Side-chain swaps in an antibody against a DUF4911 protein

A tyrosine at the end of a helix, with hydrophobic and acidic neighbours, marks this site on the DUF4911 domain-containing protein from Desulfobulbales.

The target sequence: MSVSQFNMTTTIGNFKTLYLRIGPEKYHFLKFILEGYDNLAVLSSIESKKGLVVLRYAGESEKDIFSLLSSIAGSLLTLNRL

The starting binder, an antibody Fv: VH: QVQLQESGPGLVAPSQSLSITCTVSGFSLTSNEVNWVRQPPGKGLEWLGMILVGGTAKYNSALKSRLSISKDNSKSQVFLKMNSLHTDDTARYYCARDHKLRLDYWGQGTTVTVSS VL: DIVLTQSPASLSASVGETVTITCRASGNIYNVLAWYQQKQGKSPQLLVYYASSLADGVPSRFSGSGSGTQYSLKINSLQPDDFGSYYCQHGLPPSTFGGGTKLEIK

That tyrosine is Y37. Numbering is sequential along each chain; binder residues are marked heavy or light, and unmarked ones belong to the target. Each design is compared with its parent, the best design so far. Every structure and binding outcome here is a computed prediction, not a measurement.

1. Heavy K100Q and heavy L101G alter CDR-H3, where the lysine rests on target S71 and the leucine on Y37 and I72. Which is predicted to bind more tightly, this design or the parent? The parent, by far. The variant finds no reliable pose, perhaps because glycine removes a hydrophobic anchor, though either swap could be responsible.

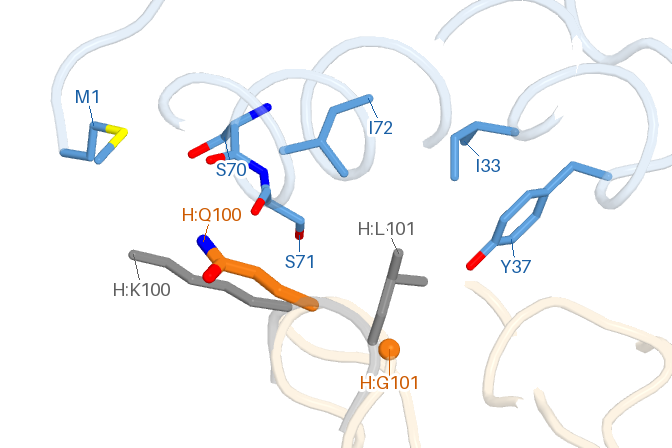
Heavy K100Q and L101G are laid onto the parent's pose near Y37, S71 and I72, with old side chains gray, new ones orange and target residues blue. In every panel, a dashed line is a polar contact in that particular model; the description keeps to bonds found in a majority of the models.

2. Heavy G54S changes a CDR-H2 glycine whose backbone hydrogen-bonds to D64, and light I29M a CDR-L1 isoleucine lying against F32. Is this a better predicted binder? Yes, and it becomes the parent. Serine keeps the backbone bond and adds its own to D64, which heavy V53 now also touches; methionine only grazes F32. The hydroxyl's pairing with the acid plausibly helps, but neither swap is isolated.

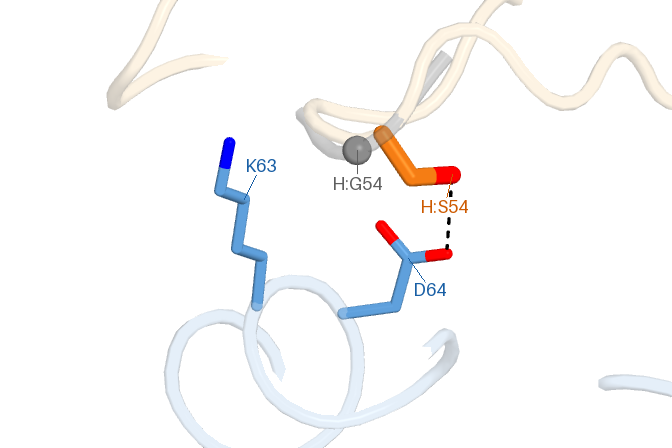
Heavy G54S is shown beside target K63 and D64.

3. Heavy L52A shortens a CDR-H2 leucine touching Y37 and D64, while light P93G replaces a CDR-L3 proline against G36 and Y37. Should this design bind more or less avidly? Much less avidly, by prediction. No dependable pose emerges; lost packing around Y37 and a floppier loop may both contribute.

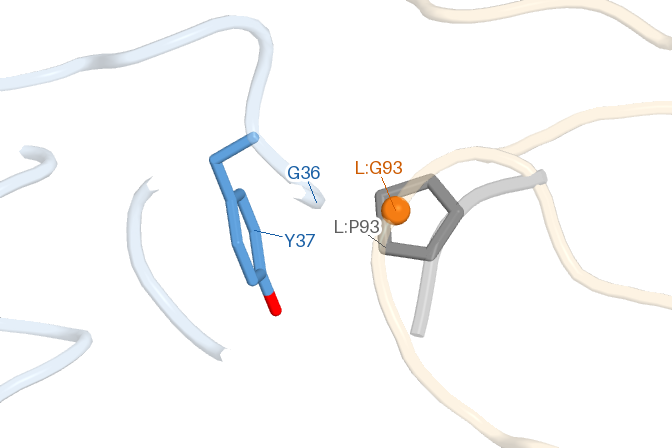
Light P93G appears with target G36 and Y37.

4. Heavy V53L lengthens a CDR-H2 valine that contacts K63, D64 and S67. What is the expected impact on binding? Positive, most likely, and the swap is carried forward. Leucine packs against K63 and S67 and keeps the backbone bond to D64. Heavy K58 gains packing on Y37 and a hydrogen bond to its backbone, while heavy L101 trades Y37 and I72 for S71. The benefit may come from this wider resettling.

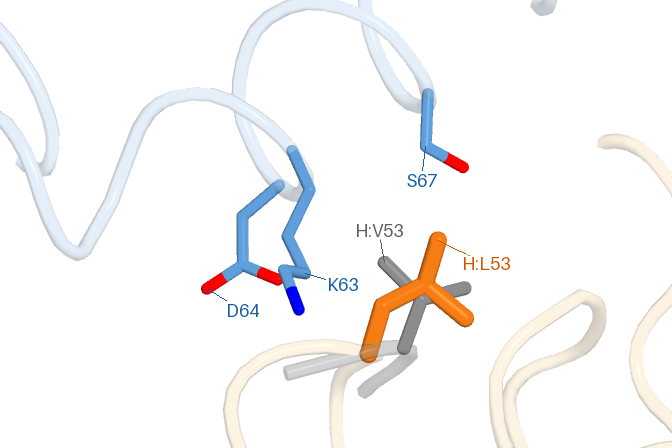
Heavy V53L is shown with target K63, D64 and S67.

5. Heavy L53R replaces the leucine on K63 and S67, and light P93Y the proline on Y37. Which should bind more tightly, variant or parent? The parent is strongly favored in the prediction. The variant cannot be placed with confidence. Arginine might repel K63, or tyrosine might crowd Y37.

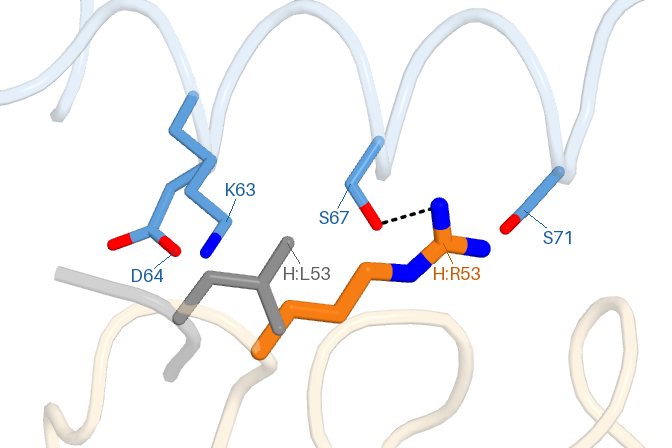
Heavy L53R appears with target K63, D64, S67 and S71.

6. Light Y30F removes the hydroxyl from a CDR-L1 ring lying on F29 and F32. Is this a better predicted binder? No, they are on par, and the parent stays. Phenylalanine touches the same rings, suggesting that the hydroxyl adds little.

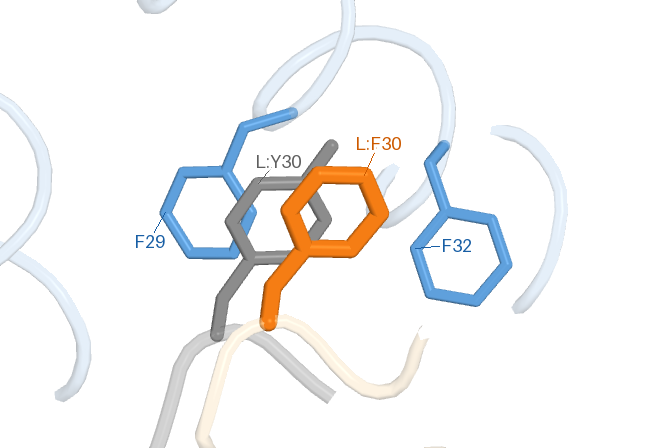
Light Y30F is shown beside target F29 and F32.

7. Heavy S54N replaces the serine bonded to D64, and light N28V a CDR-L1 asparagine that just brushes F32. Is binding expected to be more or less avid? Far less avid, with no trustworthy pose. Asparagine may fit poorly against D64, although the light swap cannot be excused.

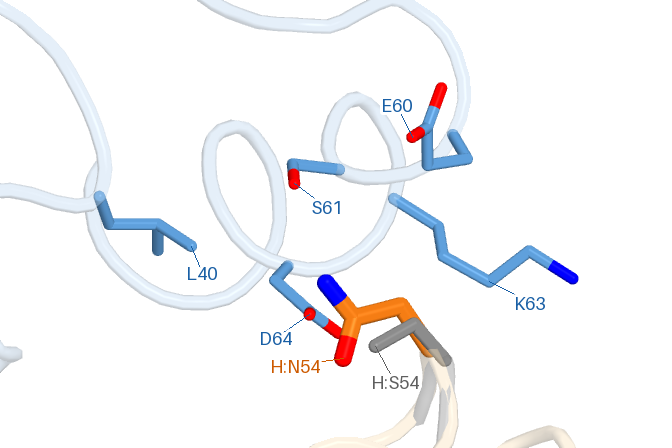
Heavy S54N is laid onto the parent's pose near target E60, K63 and D64.

8. Heavy L52T changes the leucine on Y37 and D64, and light Y30N the tyrosine on F29 and F32. What is the predicted effect on binding? Strongly negative. Threonine touches and hydrogen-bonds to D64 but leaves Y37; asparagine keeps only F29. The new bond apparently cannot repay the lost packing.

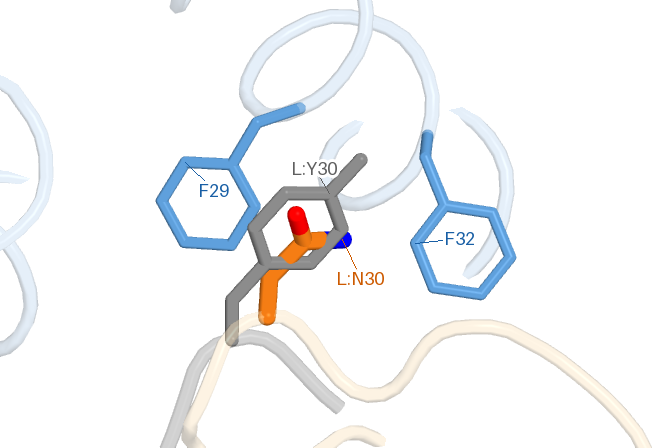
Light Y30N appears with target F29 and F32.

9. Heavy L53F replaces the leucine against K63 and S67, and light N28D the asparagine skimming F32. Which is modelled as the tighter binder, variant or parent? The parent, by a wide margin. The variant's pose is uncertain, so contacts cannot show whether the bulky ring or the added charge is at fault.

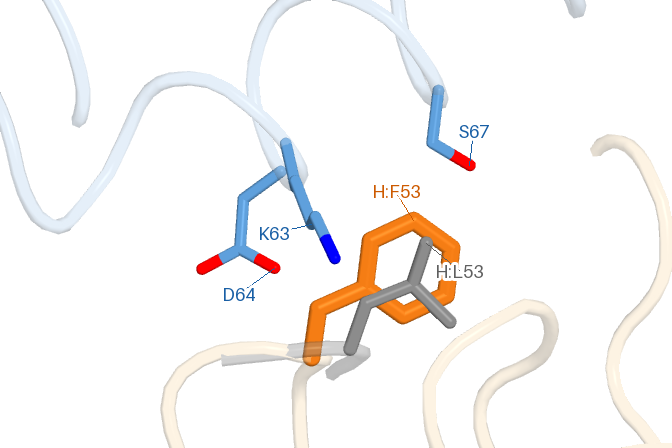
Heavy L53F is shown with target K63, D64 and S67.

10. Light Y30N alone replaces the tyrosine on F29 and F32. Does it make a better predicted binder? No, it is about level with the parent, which stays. Asparagine again keeps only F29, so this ring seems dispensable, pointing to heavy L52T as the main liability in design 8.

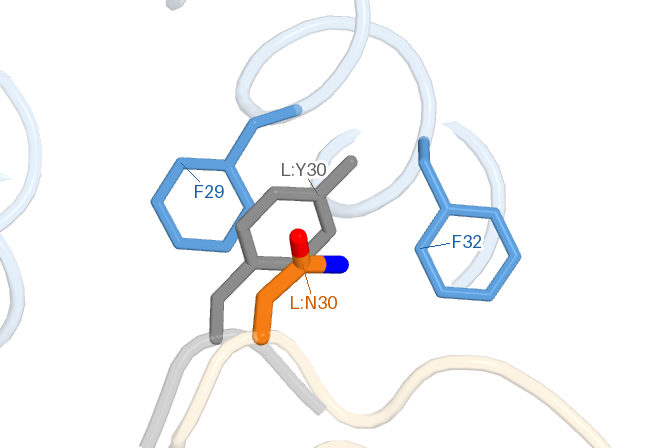
Light Y30N is shown beside target F29 and F32.

11. Heavy S54L puts leucine where serine hydrogen-bonds to D64. Is the design predicted to bind more or less avidly? Much less avidly. No convincing pose forms, possibly because a branched, nonpolar side chain fits badly beside the acid and cannot bond to it.

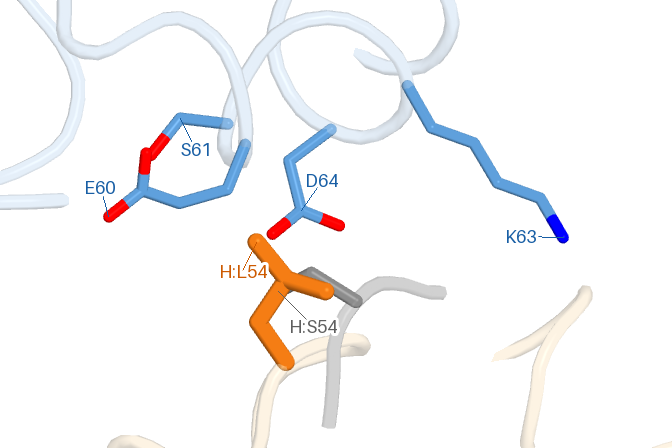
Heavy S54L appears with target E60, S61, K63 and D64.

12. Light P93F exchanges the proline on Y37 for an aromatic residue. What impact on binding is expected? Negative, most likely. Phenylalanine touches G36 and Y37, but heavy L52 and heavy K58 both lose their packing on Y37. The ring probably displaces useful neighbours.

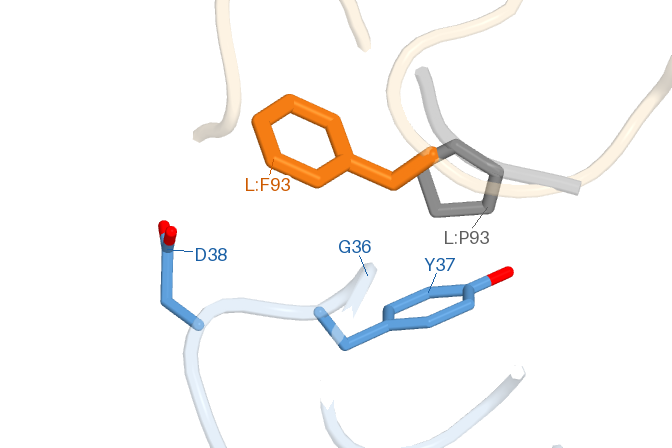
Light P93F is shown with target G36, Y37 and D38.

13. Heavy T56S trims a CDR-H2 threonine that grazes D64, and heavy D98Q replaces a CDR-H3 aspartate with no lasting target contact. Which is predicted to bind more tightly, variant or parent? The variant, which becomes the parent. Serine still only grazes D64, while glutamine hydrogen-bonds to Y37. Heavy L101 regains Y37, and light H90 and light L92 pack against F32, though heavy K58 loses its bond to the Y37 backbone. Glutamine's bond is a plausible cause, but the swaps are not tested separately.

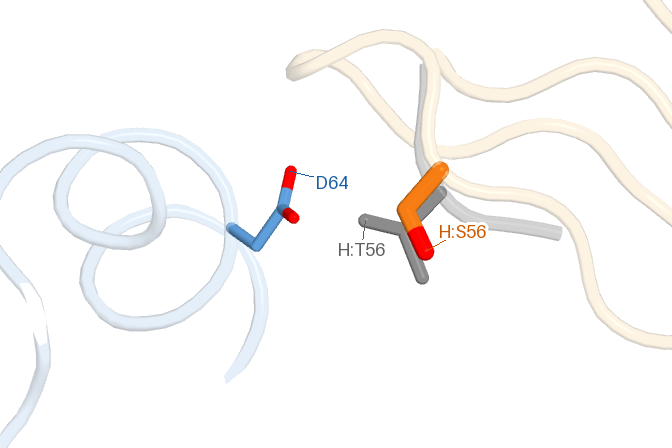
Heavy T56S appears beside target D64.

14. Light L92V shortens a CDR-L3 leucine touching F32, I33 and Y37. Is this a better predicted binder? Yes, and it takes over as parent. Valine keeps F32 and I33 and trades Y37 for G36, which light P93 releases. A compact side chain may sit more snugly where glycine leaves the helix surface flat.

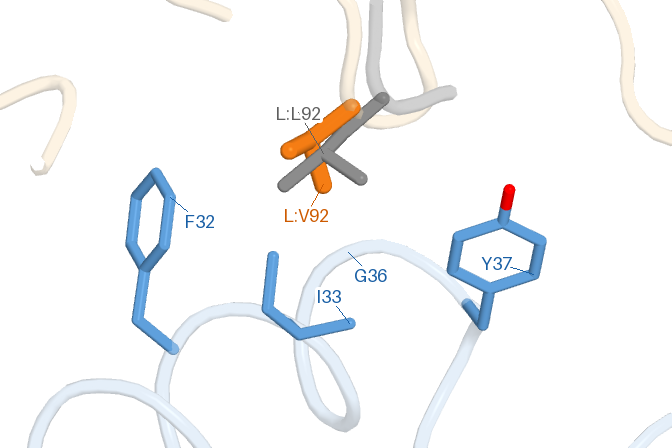
Light L92V is shown with target F32, I33, G36 and Y37.

15. Heavy L52Y enlarges the leucine on Y37 and D64. Is modelled binding more or less avid? Far less avid. Tyrosine retains both partners, but heavy K58 loses its packing on Y37 and light V92 leaves G36. The extra bulk may wedge the interface apart.

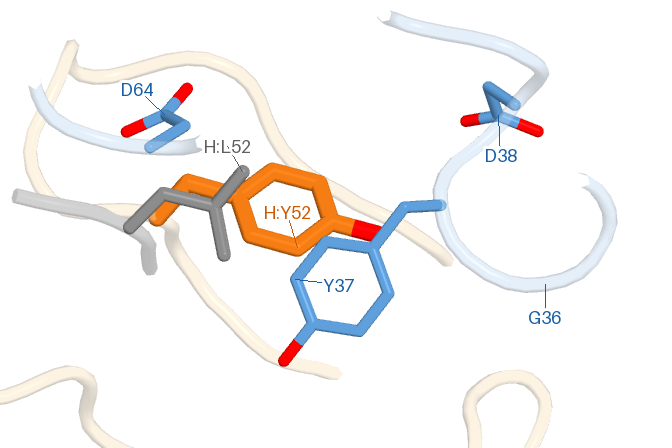
Heavy L52Y appears with target G36, Y37, D38 and D64.

16. Light S53N changes a CDR-L2 serine that makes no consistent target contact. What is the predicted impact on binding? Negligible, most likely, and the parent stays. Asparagine makes no regular contact either, presumably lying too far away to matter.

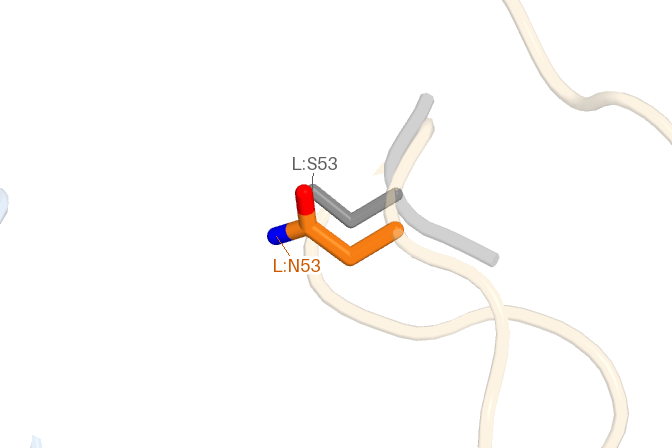
Light S53N is shown with no target residue close enough to draw.

17. Heavy S54F replaces the serine bonded to D64. Which is expected to bind more tightly, variant or parent? The parent. Phenylalanine reaches E60 but keeps only the backbone bond to D64. Heavy L53 shifts from S67 to K63 and D64, heavy L101 leaves I72, and heavy E33 loses its S67 bond and nears D64. Lost bonds and repulsion between these acids probably outweigh the new packing.

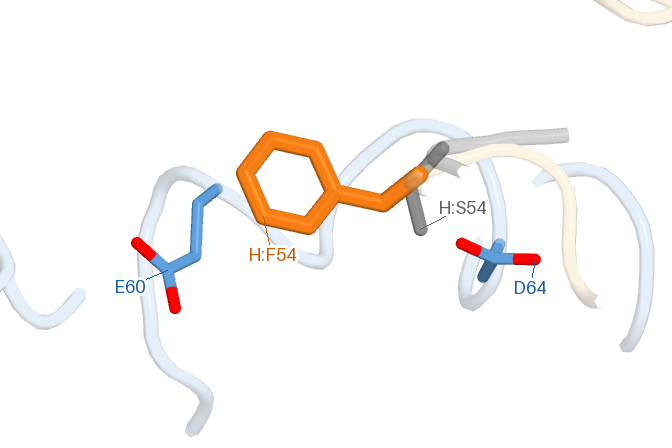
Heavy S54F appears with target E60 and D64.

18. Light P93M puts a flexible side chain in place of the proline on Y37. Is this a better predicted binder? No, a poorer one. Methionine still touches Y37, but heavy K58 loses packing on Y37 and D38, and heavy L101 on Y37. As with phenylalanine, a longer residue seems to disturb its neighbours.

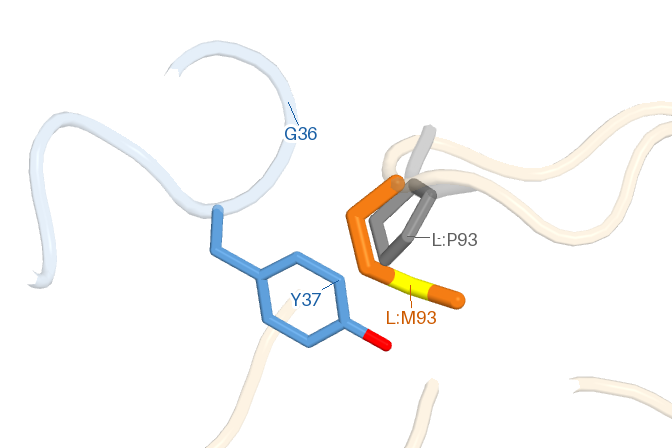
Light P93M is shown beside target G36 and Y37.

The best overall is design 14, carrying heavy V53L, G54S, T56S and D98Q with light I29M and L92V. It is predicted to bind far better than the start, through a confidently modelled interface.

Its sequence: VH: QVQLQESGPGLVAPSQSLSITCTVSGFSLTSNEVNWVRQPPGKGLEWLGMILLSGSAKYNSALKSRLSISKDNSKSQVFLKMNSLHTDDTARYYCARQHKLRLDYWGQGTTVTVSS VL: DIVLTQSPASLSASVGETVTITCRASGNMYNVLAWYQQKQGKSPQLLVYYASSLADGVPSRFSGSGSGTQYSLKINSLQPDDFGSYYCQHGVPPSTFGGGTKLEIK

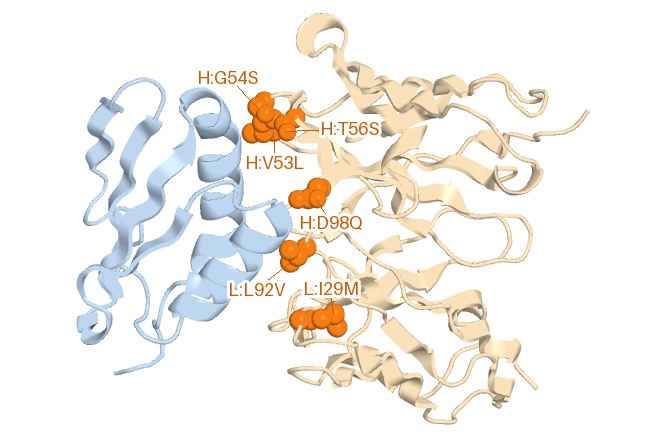
The final complex shows the target in pale blue, the binder in pale orange and side chains that differ from the start as orange spheres.

The predictions favor a binder that surrounds Y37 without crowding it. Heavy M50, heavy L52, heavy L101 and light P93 supply nonpolar packing, heavy Q98 a hydrogen bond, and heavy K58 both contact with Y37 and a salt bridge to D38. Along the helix bearing D64, they favor leucine at heavy 53 and a small hydrogen-bond donor, serine, at heavy 54, with heavy E33 bonding to S67 and heavy K100 resting on S71. The patch of F32, I33 and G36 suits a compact valine at light 92, while light 30 and light 53 tolerate the swaps tried.

The predictions disfavor threonine or tyrosine at heavy 52, side chains larger than serine at heavy 54, and bulky replacements for light P93. Alanine at heavy 52, arginine or phenylalanine at heavy 53, and glycine at heavy 101 or light 93 also look risky, though each appears only alongside another swap.